The starting design is a 72-residue minibinder that lies with its first helix and first strand against a largely helical surface of its target, a tautomerase family protein from Burkholderiaceae. All structures and binding effects described here are computed, and none is measured.

Target sequence: MFHGKSTDHCSGKLIMPLIKIEEQQPRTADEKVRLVDLLFSVLRQTLGVSPNELQARYQTFEPEDFYPPAGTGEYLGIEITLFAGRSLDVKRRLYGRIVAEVAQARQIDPSRILVLLREEPLDNWGLHGGRAATDLKFDYAIAI

Starting design: SYGYKLMTPEQKALLQQAIGSALAKADELEREGGYYYPLTYPDIDEETGKFSGVAEIYPLGSDEPEVEIIEN

Predicted complex (target, then binder):
């Protein structure tokens, strides 16, 4: 059995931004898939990640479990956990694109959409069978 | 603050027109080169009460929008 370089091209599975979607409004499976696909499309456009790297979790809440900021209409929380290293300018584009796209798709006030970006240094990701992301080679830019 | 539920159907439509136009224009500008983002919001003139759906399209790294869309 041949053991080549252990990490040189294991980046065929890129780090996927982890998306968490939180809202109070009940949704059909199709509506959830459409929002997830929309967010995947925006992340590919803004961050250059591959389709195989994206994942999402969708959570709807009962009224007694969800307390959005004061205001009228729906409220939607979108939390994205990803590798650290993106510049503020890239983040501005990410936030602006997400909010505009989702506000259009859901016909809601842009101010009722929160995007929270959680950045984790490469050292904090255990990937590809338990390797630190610091030890992997990636196929997309994580640049500042 | 201003909520979507409080807008009239006509005001909601103006806001959505601004959002849609901004997304299309940002895509067009990016196809020509560079990176852009929209900021979209309802606006009510304090003196006249006139409602506008507003979108500002920024090139990356700029404090100034390159395009402003006003629907009223």

Along the binder's helix, Leu15, Ile19 and Leu23 cover a patch formed by target Ala100, Glu101, Gln104 and Pro110, while binder Gln16 hydrogen-bonds to target Gln107 and the backbone of Ala103. Further along, binder Asp27 forms a salt bridge with target Arg97, and binder Glu30 with both Arg93 and Arg97. The binder's strand, from Tyr35 to Pro38, runs over target Arg92, Arg93 and Gly96. From the binder's loops, Leu6 rests on target Thr72, and Leu60 on target Asp89 and Arg93.

The Q16S+G61Y design is predicted to bind the target worse than the start and is dropped. Binder Ser16 hydrogen-bonds to target Gln104 and Gln107, but lacks glutamine's bond to the Ala103 backbone and its packing against Gln107. Binder Tyr61 settles on target Asp89, which glycine only brushes. Binder Ile19 and Leu23 also lose their respective contacts with target Pro110 and Gln104, so a less well seated helix may explain the decline.

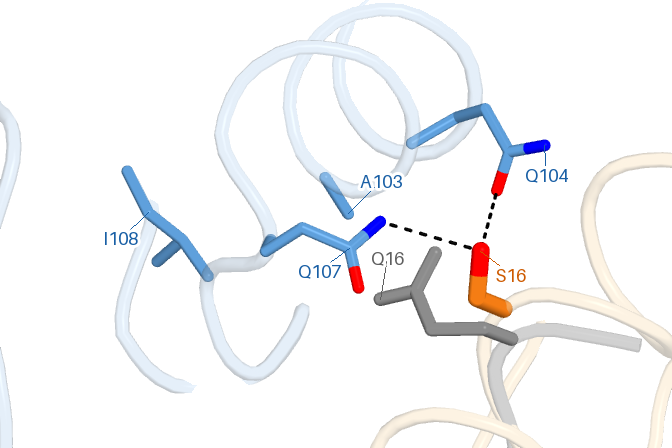
Q16S beside target Ala103, Gln104 and Gln107, with the old side chain in gray, the new one in orange and target residues in blue. These views use one predicted model apiece and draw its polar contacts as dashes; a bond that most other predictions lack is treated as absent in the text.

For L15S+L60A+G61S, predicted affinity rises relative to the start, and this design becomes the running best. Binder Ala60 keeps leucine's contact with target Asp89, gives up Arg93 and gains a backbone hydrogen bond to Arg92, while binder Ser61 only grazes the target. Binder Ser15 loses leucine's contact with target Pro110, and binder Tyr37 comes off target Arg93. A smaller residue at position 60 may let the loop backbone approach more closely, although no mutation can be credited alone.

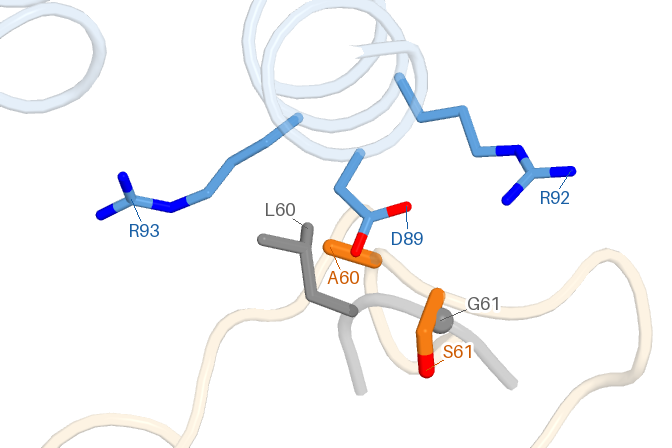
L60A and G61S with target Asp89, Arg92 and Arg93.

Against the running best, E30K+Y37R is predicted to make a far poorer binder. No reliable bound arrangement emerges, so only the former contacts can guide interpretation. Binder Glu30 pairs with target Arg93 and Arg97, and binder Tyr37 lies against target Arg92. Both mutations bring positive charge toward these arginines, probably replacing attraction with repulsion.

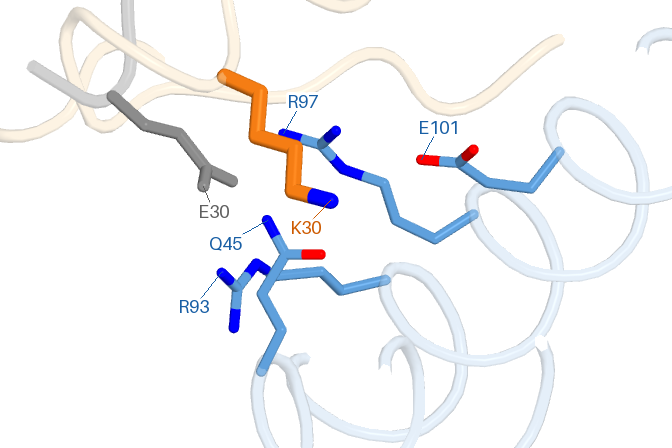
E30K laid onto the earlier design's pose, near target Arg93 and Arg97.

With G20D+A60E applied, modelled binding is greatly reduced, and the binder cannot be placed with confidence. In the running best, binder Gly20 lightly touches target Gln104, and binder Ala60 sits against target Asp89. Aspartate may crowd the helix contact, while glutamate would put one carboxylate beside another.

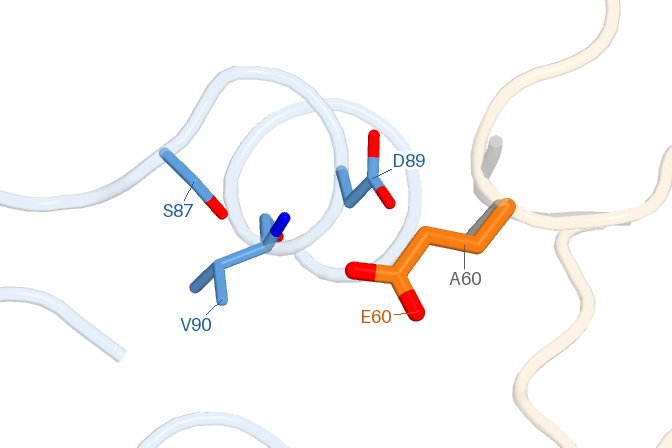
A60E superimposed on the earlier pose, with target Ser87, Asp89 and Val90.

Introducing Y4L+Y36D+P38Y is expected to lower binding sharply, and it leaves the complex uncertain. Beforehand, binder Tyr4 lies across target Gln107, Ile108 and Asp109, binder Tyr36 skims target Arg93 and Arg97, and binder Pro38 fits against target Gly96. Glycine permits a close approach that a bulky tyrosine may prevent, though removing the other two aromatic rings could also matter.

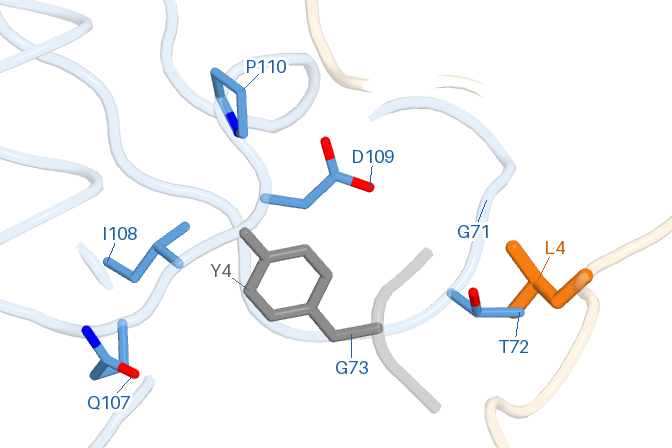
Y4L laid onto the earlier pose, near target Thr72, Gln107, Ile108 and Asp109.

With D27N+Y36K, computed binding goes down steeply, and no dependable pose is found. Asparagine resembles binder Asp27 in shape but lacks the charge for its salt bridge to target Arg97. Lysine adds positive charge where binder Tyr36 approaches target Arg93 and Arg97. Both changes plausibly weaken the electrostatic match.

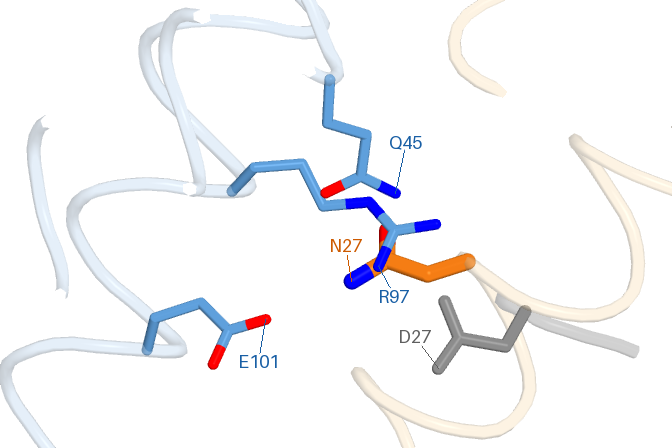
D27N overlaid on the earlier pose, with target Gln45, Arg97 and Glu101.

The D27E+A60Q design is predicted to bind much worse and is set aside, its placement unresolved. Glutamate preserves the charge with which binder Asp27 engages target Arg97, but extends it by a methylene group. Glutamine adds bulk where binder Ala60 meets target Asp89 and Arg92. Either salt-bridge geometry or the fit of the loop may suffer.

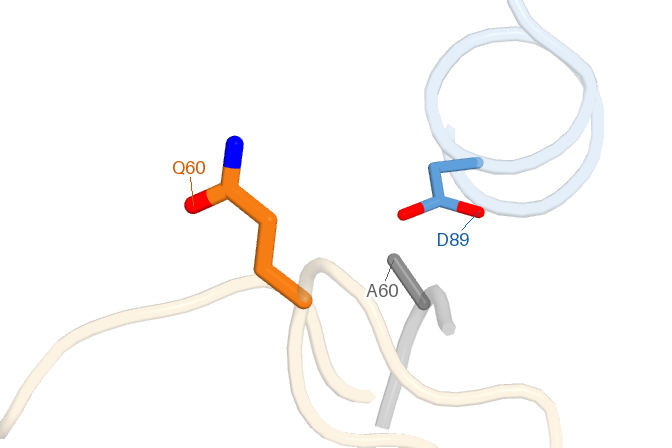
A60Q placed on the earlier pose, beside target Asp89.

For G3R+L6D+S61G, predicted affinity falls far below that of the running best. Binder Arg3 finds no stable partner, while binder Asp6 and Gly61 turn faint contacts into hydrogen bonds, to target Thr72 and Asp89 respectively. The binder's strand also gains packing against target Arg93 and Arg97. However, binder Ala60 loses its backbone bond to target Arg92. That loss may contribute, but the contacts do not readily explain so large a fall.

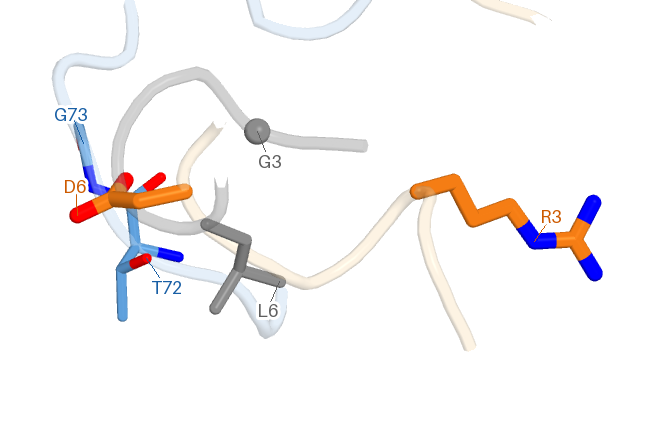
G3R and L6D near target Thr72 and Gly73, with the old binder laid onto the new pose.

Compared with the running best, Y2E+K12N+E30Q is predicted to give a much weaker binder, with no trustworthy pose. Binder Tyr2 has only a marginal contact with target Asp109, and binder Lys12 has no persistent partner. Neutralizing binder Glu30, which bridges target Arg93 and Arg97, is therefore a plausible cause, although a new glutamate near target Asp109 could also be repelled.

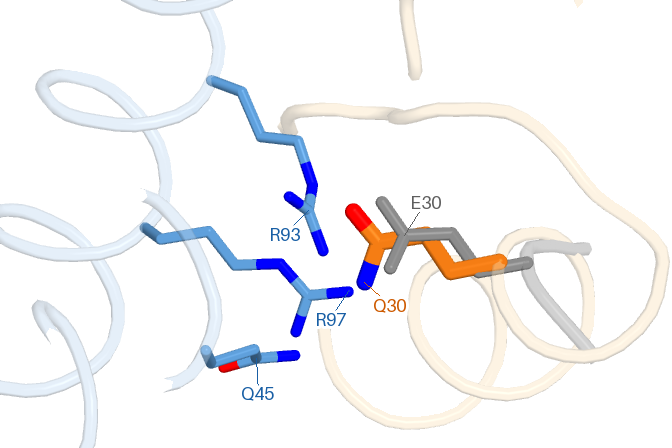
E30Q superimposed on the earlier pose, with target Gln45, Arg93 and Arg97.

With K5L+E30N applied, binding is expected to be severely reduced, and the binding mode is again undefined. Leucine replaces binder Lys5, which rests on target Thr72. Asparagine is both shorter than binder Glu30 and neutral, so it cannot reproduce the salt bridges to target Arg93 and Arg97. The result is consistent with a need for an acid here, without isolating it.

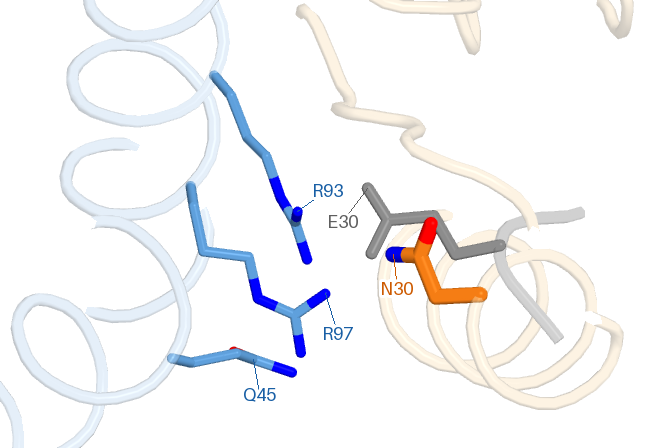
E30N with target Gln45, Arg93 and Arg97.

Introducing A26Q+Y35W is predicted to raise binding, and both mutations join L15S+L60A+G61S in the running best. Whereas binder Ala26 scarcely reaches target Arg97, Gln26 lies along it and hydrogen-bonds to it. Binder Trp35 retains tyrosine's contact with target Arg93 and extends its larger ring to Val90. Binder Leu23 also gains contact with target Arg97, while binder Glu30 now pairs only with target Arg93. Together, the added packing and hydrogen bonding appear to outweigh the lost salt bridge.

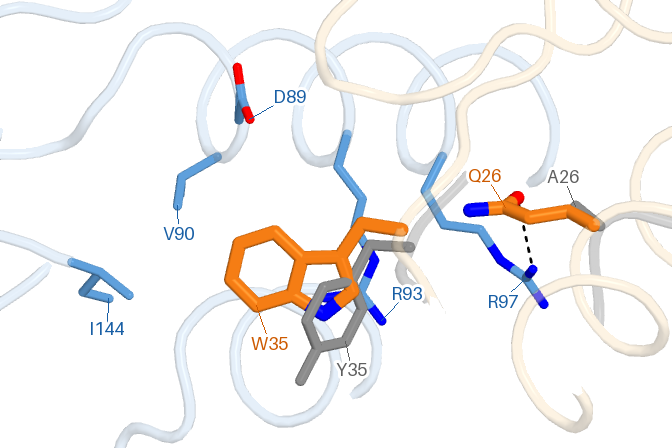
Y35W and A26Q with target Val90, Arg93, Arg97 and Ile144.

Modelled binding goes down markedly with Y4E+L23E, and no credible complex results. In the running best, binder Tyr4 contacts target Asp109, and binder Leu23 nestles among target Arg97, Ala100 and Glu101. Each glutamate would thus sit near a target acid, and the one at position 23 would also replace nonpolar packing with a charge that is costly to bury.

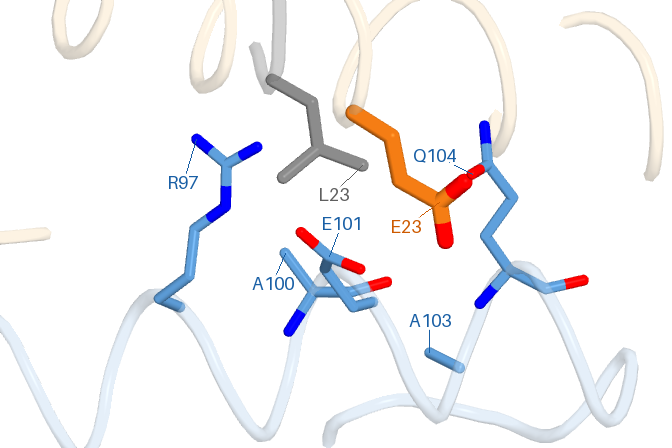
L23E laid onto the earlier pose, among target Arg97, Ala100, Glu101 and Gln104.

The Y4W+Q16Y+T40V design binds far worse in the prediction and is discarded. Binder Trp4 spreads from target Asp109 onto Ile108 and Pro110. Binder Tyr16 exchanges glutamine's hydrogen bonds for others involving target Gln104 and the backbone of Gln107 and Ile108. Meanwhile, target Pro110 loses both its packing with binder Ile19 and its slight contact with binder position 40. The larger rings may displace the helix despite making contacts of their own.

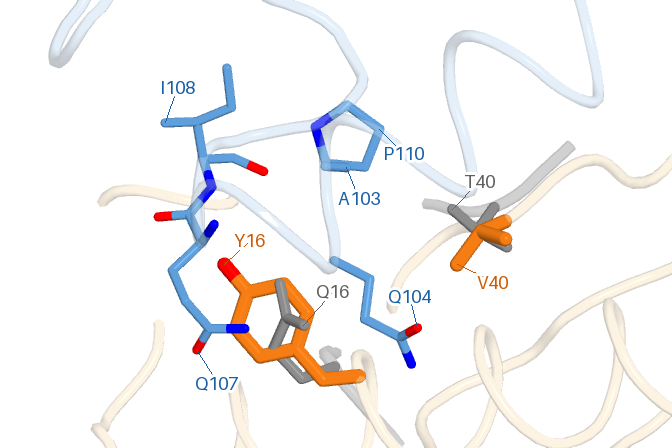
Q16Y and T40V with target Gln104, Gln107, Ile108 and Pro110.

For K5L+S61Y, computed affinity falls greatly relative to the running best. Binder position 5 trades a glancing contact with target Thr72 for one with Asp109. Binder Tyr61 makes a backbone hydrogen bond to target Arg92, which serine only grazes. Binder Thr40 gains packing against target Pro110, and binder Ile19 loses target Gln104. These modest shifts leave the size of the decline unexplained.

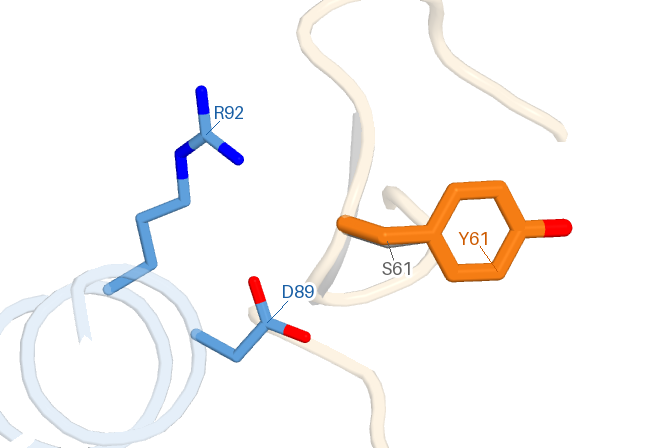
S61Y beside target Asp89 and Arg92.

Against the running best, K5R+Y36R+D63T is predicted to leave the binder far weaker and without a well-defined position. Binder Lys5, Tyr36 and Asp63 make only light contacts, with target Thr72, Arg93 and Arg92 respectively. Adding a positive charge and removing a negative one near those arginines could nevertheless be unfavorable, since electrostatic forces act beyond direct contact.

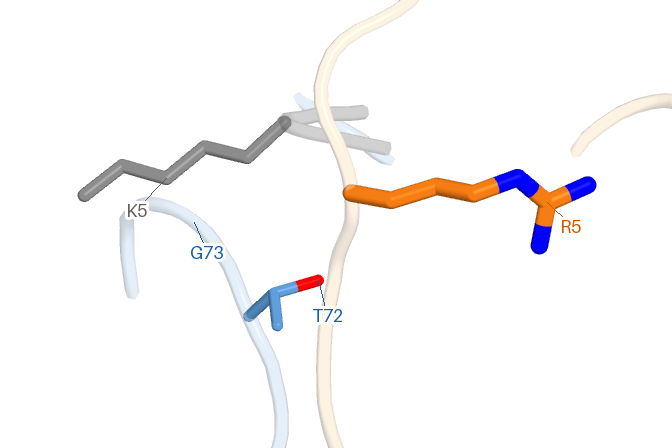
K5R overlaid on the earlier pose, near target Thr72 and Gly73.

With G3N+E30D+W35N applied, predicted binding is strongly reduced. Binder position 3 remains without a steady partner, and binder Asp30 preserves the salt bridge to target Arg93. Binder Asn35, however, merely brushes target Asp89 and Arg93, where tryptophan covers Val90 and Arg93. The neighboring strand residues gain contacts, while binder Ile19 leaves target Pro110. Loss of the aromatic surface is a likely contributor.

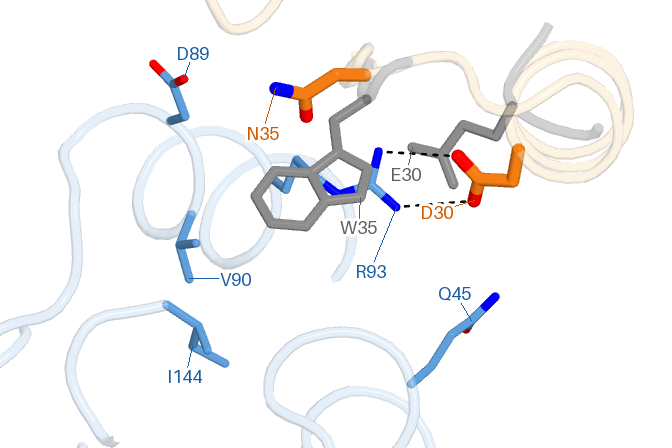
W35N and E30D with target Asp89, Val90 and Arg93.

Introducing Y4R+A60S is expected to lower binding by a wide margin. Binder Ser60 retains alanine's contact with target Asp89 and its backbone bond to Arg92. Binder Arg4 forms no salt bridge with target Asp109, on which tyrosine rests, and only skims Thr72, a target residue that binder Leu6 now lies against. The contacts point toward the loss of tyrosine, though a cost from serine cannot be excluded.

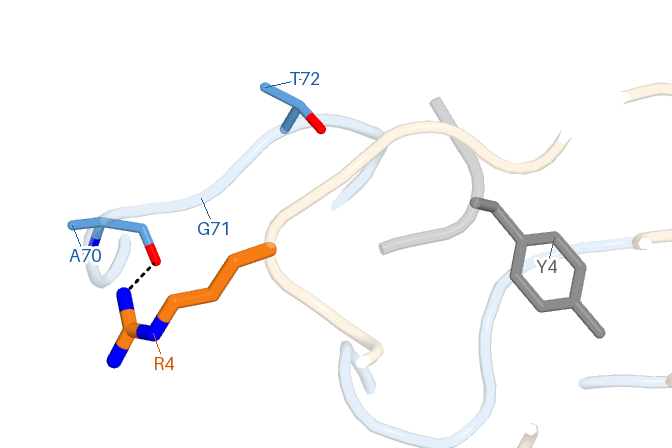
Y4R near target Ala70, Gly71 and Thr72, with the old binder laid onto the new pose.

With I19N+T40S+A60W, computed binding goes down heavily, and no convincing pose remains. Asparagine puts a polar amide where binder Ile19 meets target Ala100, Gln104 and Pro110, and serine trims binder Thr40 at the edge of that same proline. Tryptophan may be too large for the space binder Ala60 occupies beside target Asp89 and Arg92.

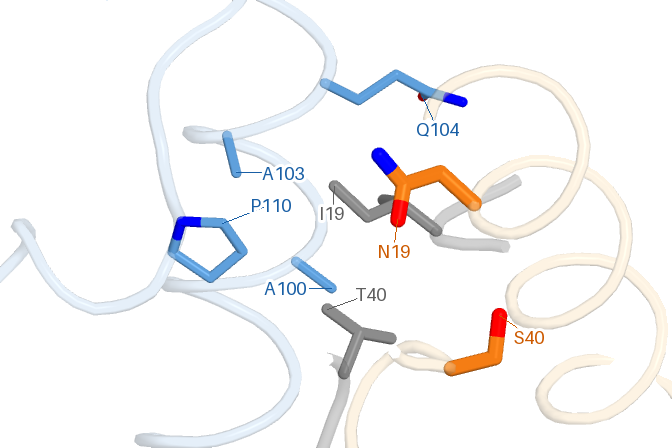
I19N and T40S laid onto the earlier pose, with target Ala100, Gln104 and Pro110.

The best design overall carries L15S+A26Q+Y35W+L60A+G61S. It is predicted to bind far better than the start, and its interface is modelled with confidence.

Final design: SYGYKLMTPEQKALSQQAIGSALAKQDELEREGGWYYPLTYPDIDEETGKFSGVAEIYPASSDEPEVEIIEN

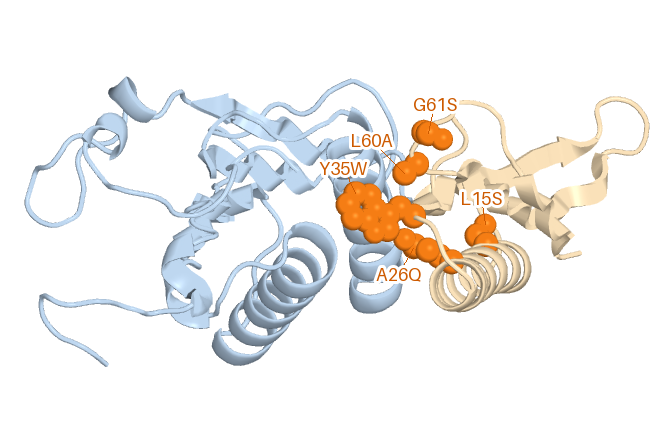
The whole final complex, with the target in pale blue, the binder in pale orange and side chains that differ from the start as orange spheres.

Because every design changes several residues at once, preferences at single positions remain inferences. Around target Arg93 and Arg97, the predictions favor a binder that combines negative charge with packing: Asp27 and Glu30 for salt bridges, Gln26 for a hydrogen bond, and a large aromatic at position 35 that also reaches target Val90. Further along the site, they favor nonpolar binder residues at positions 19 and 23 over target Ala100 and its neighbors, with binder Gln16 bonding to target Ala103 and Gln107. Binder Tyr4, Tyr37 and the compact Pro38 supply packing against target Asp109, Arg92 and Gly96 respectively, and a small alanine at binder position 60 accompanies a backbone bond to target Arg92.

The predictions disfavor designs that neutralize binder position 27 or 30, bring positive charge toward the target's arginines, or make binder position 19 or 23 polar. Negative charge is no general remedy, as designs adding it near target Asp89, Glu101 or Asp109 fare poorly. They also weigh against designs that replace binder Tyr4 or Gln16, remove the ring at position 35, place either charge at position 36, or load positions 60 and 61 with bulky side chains.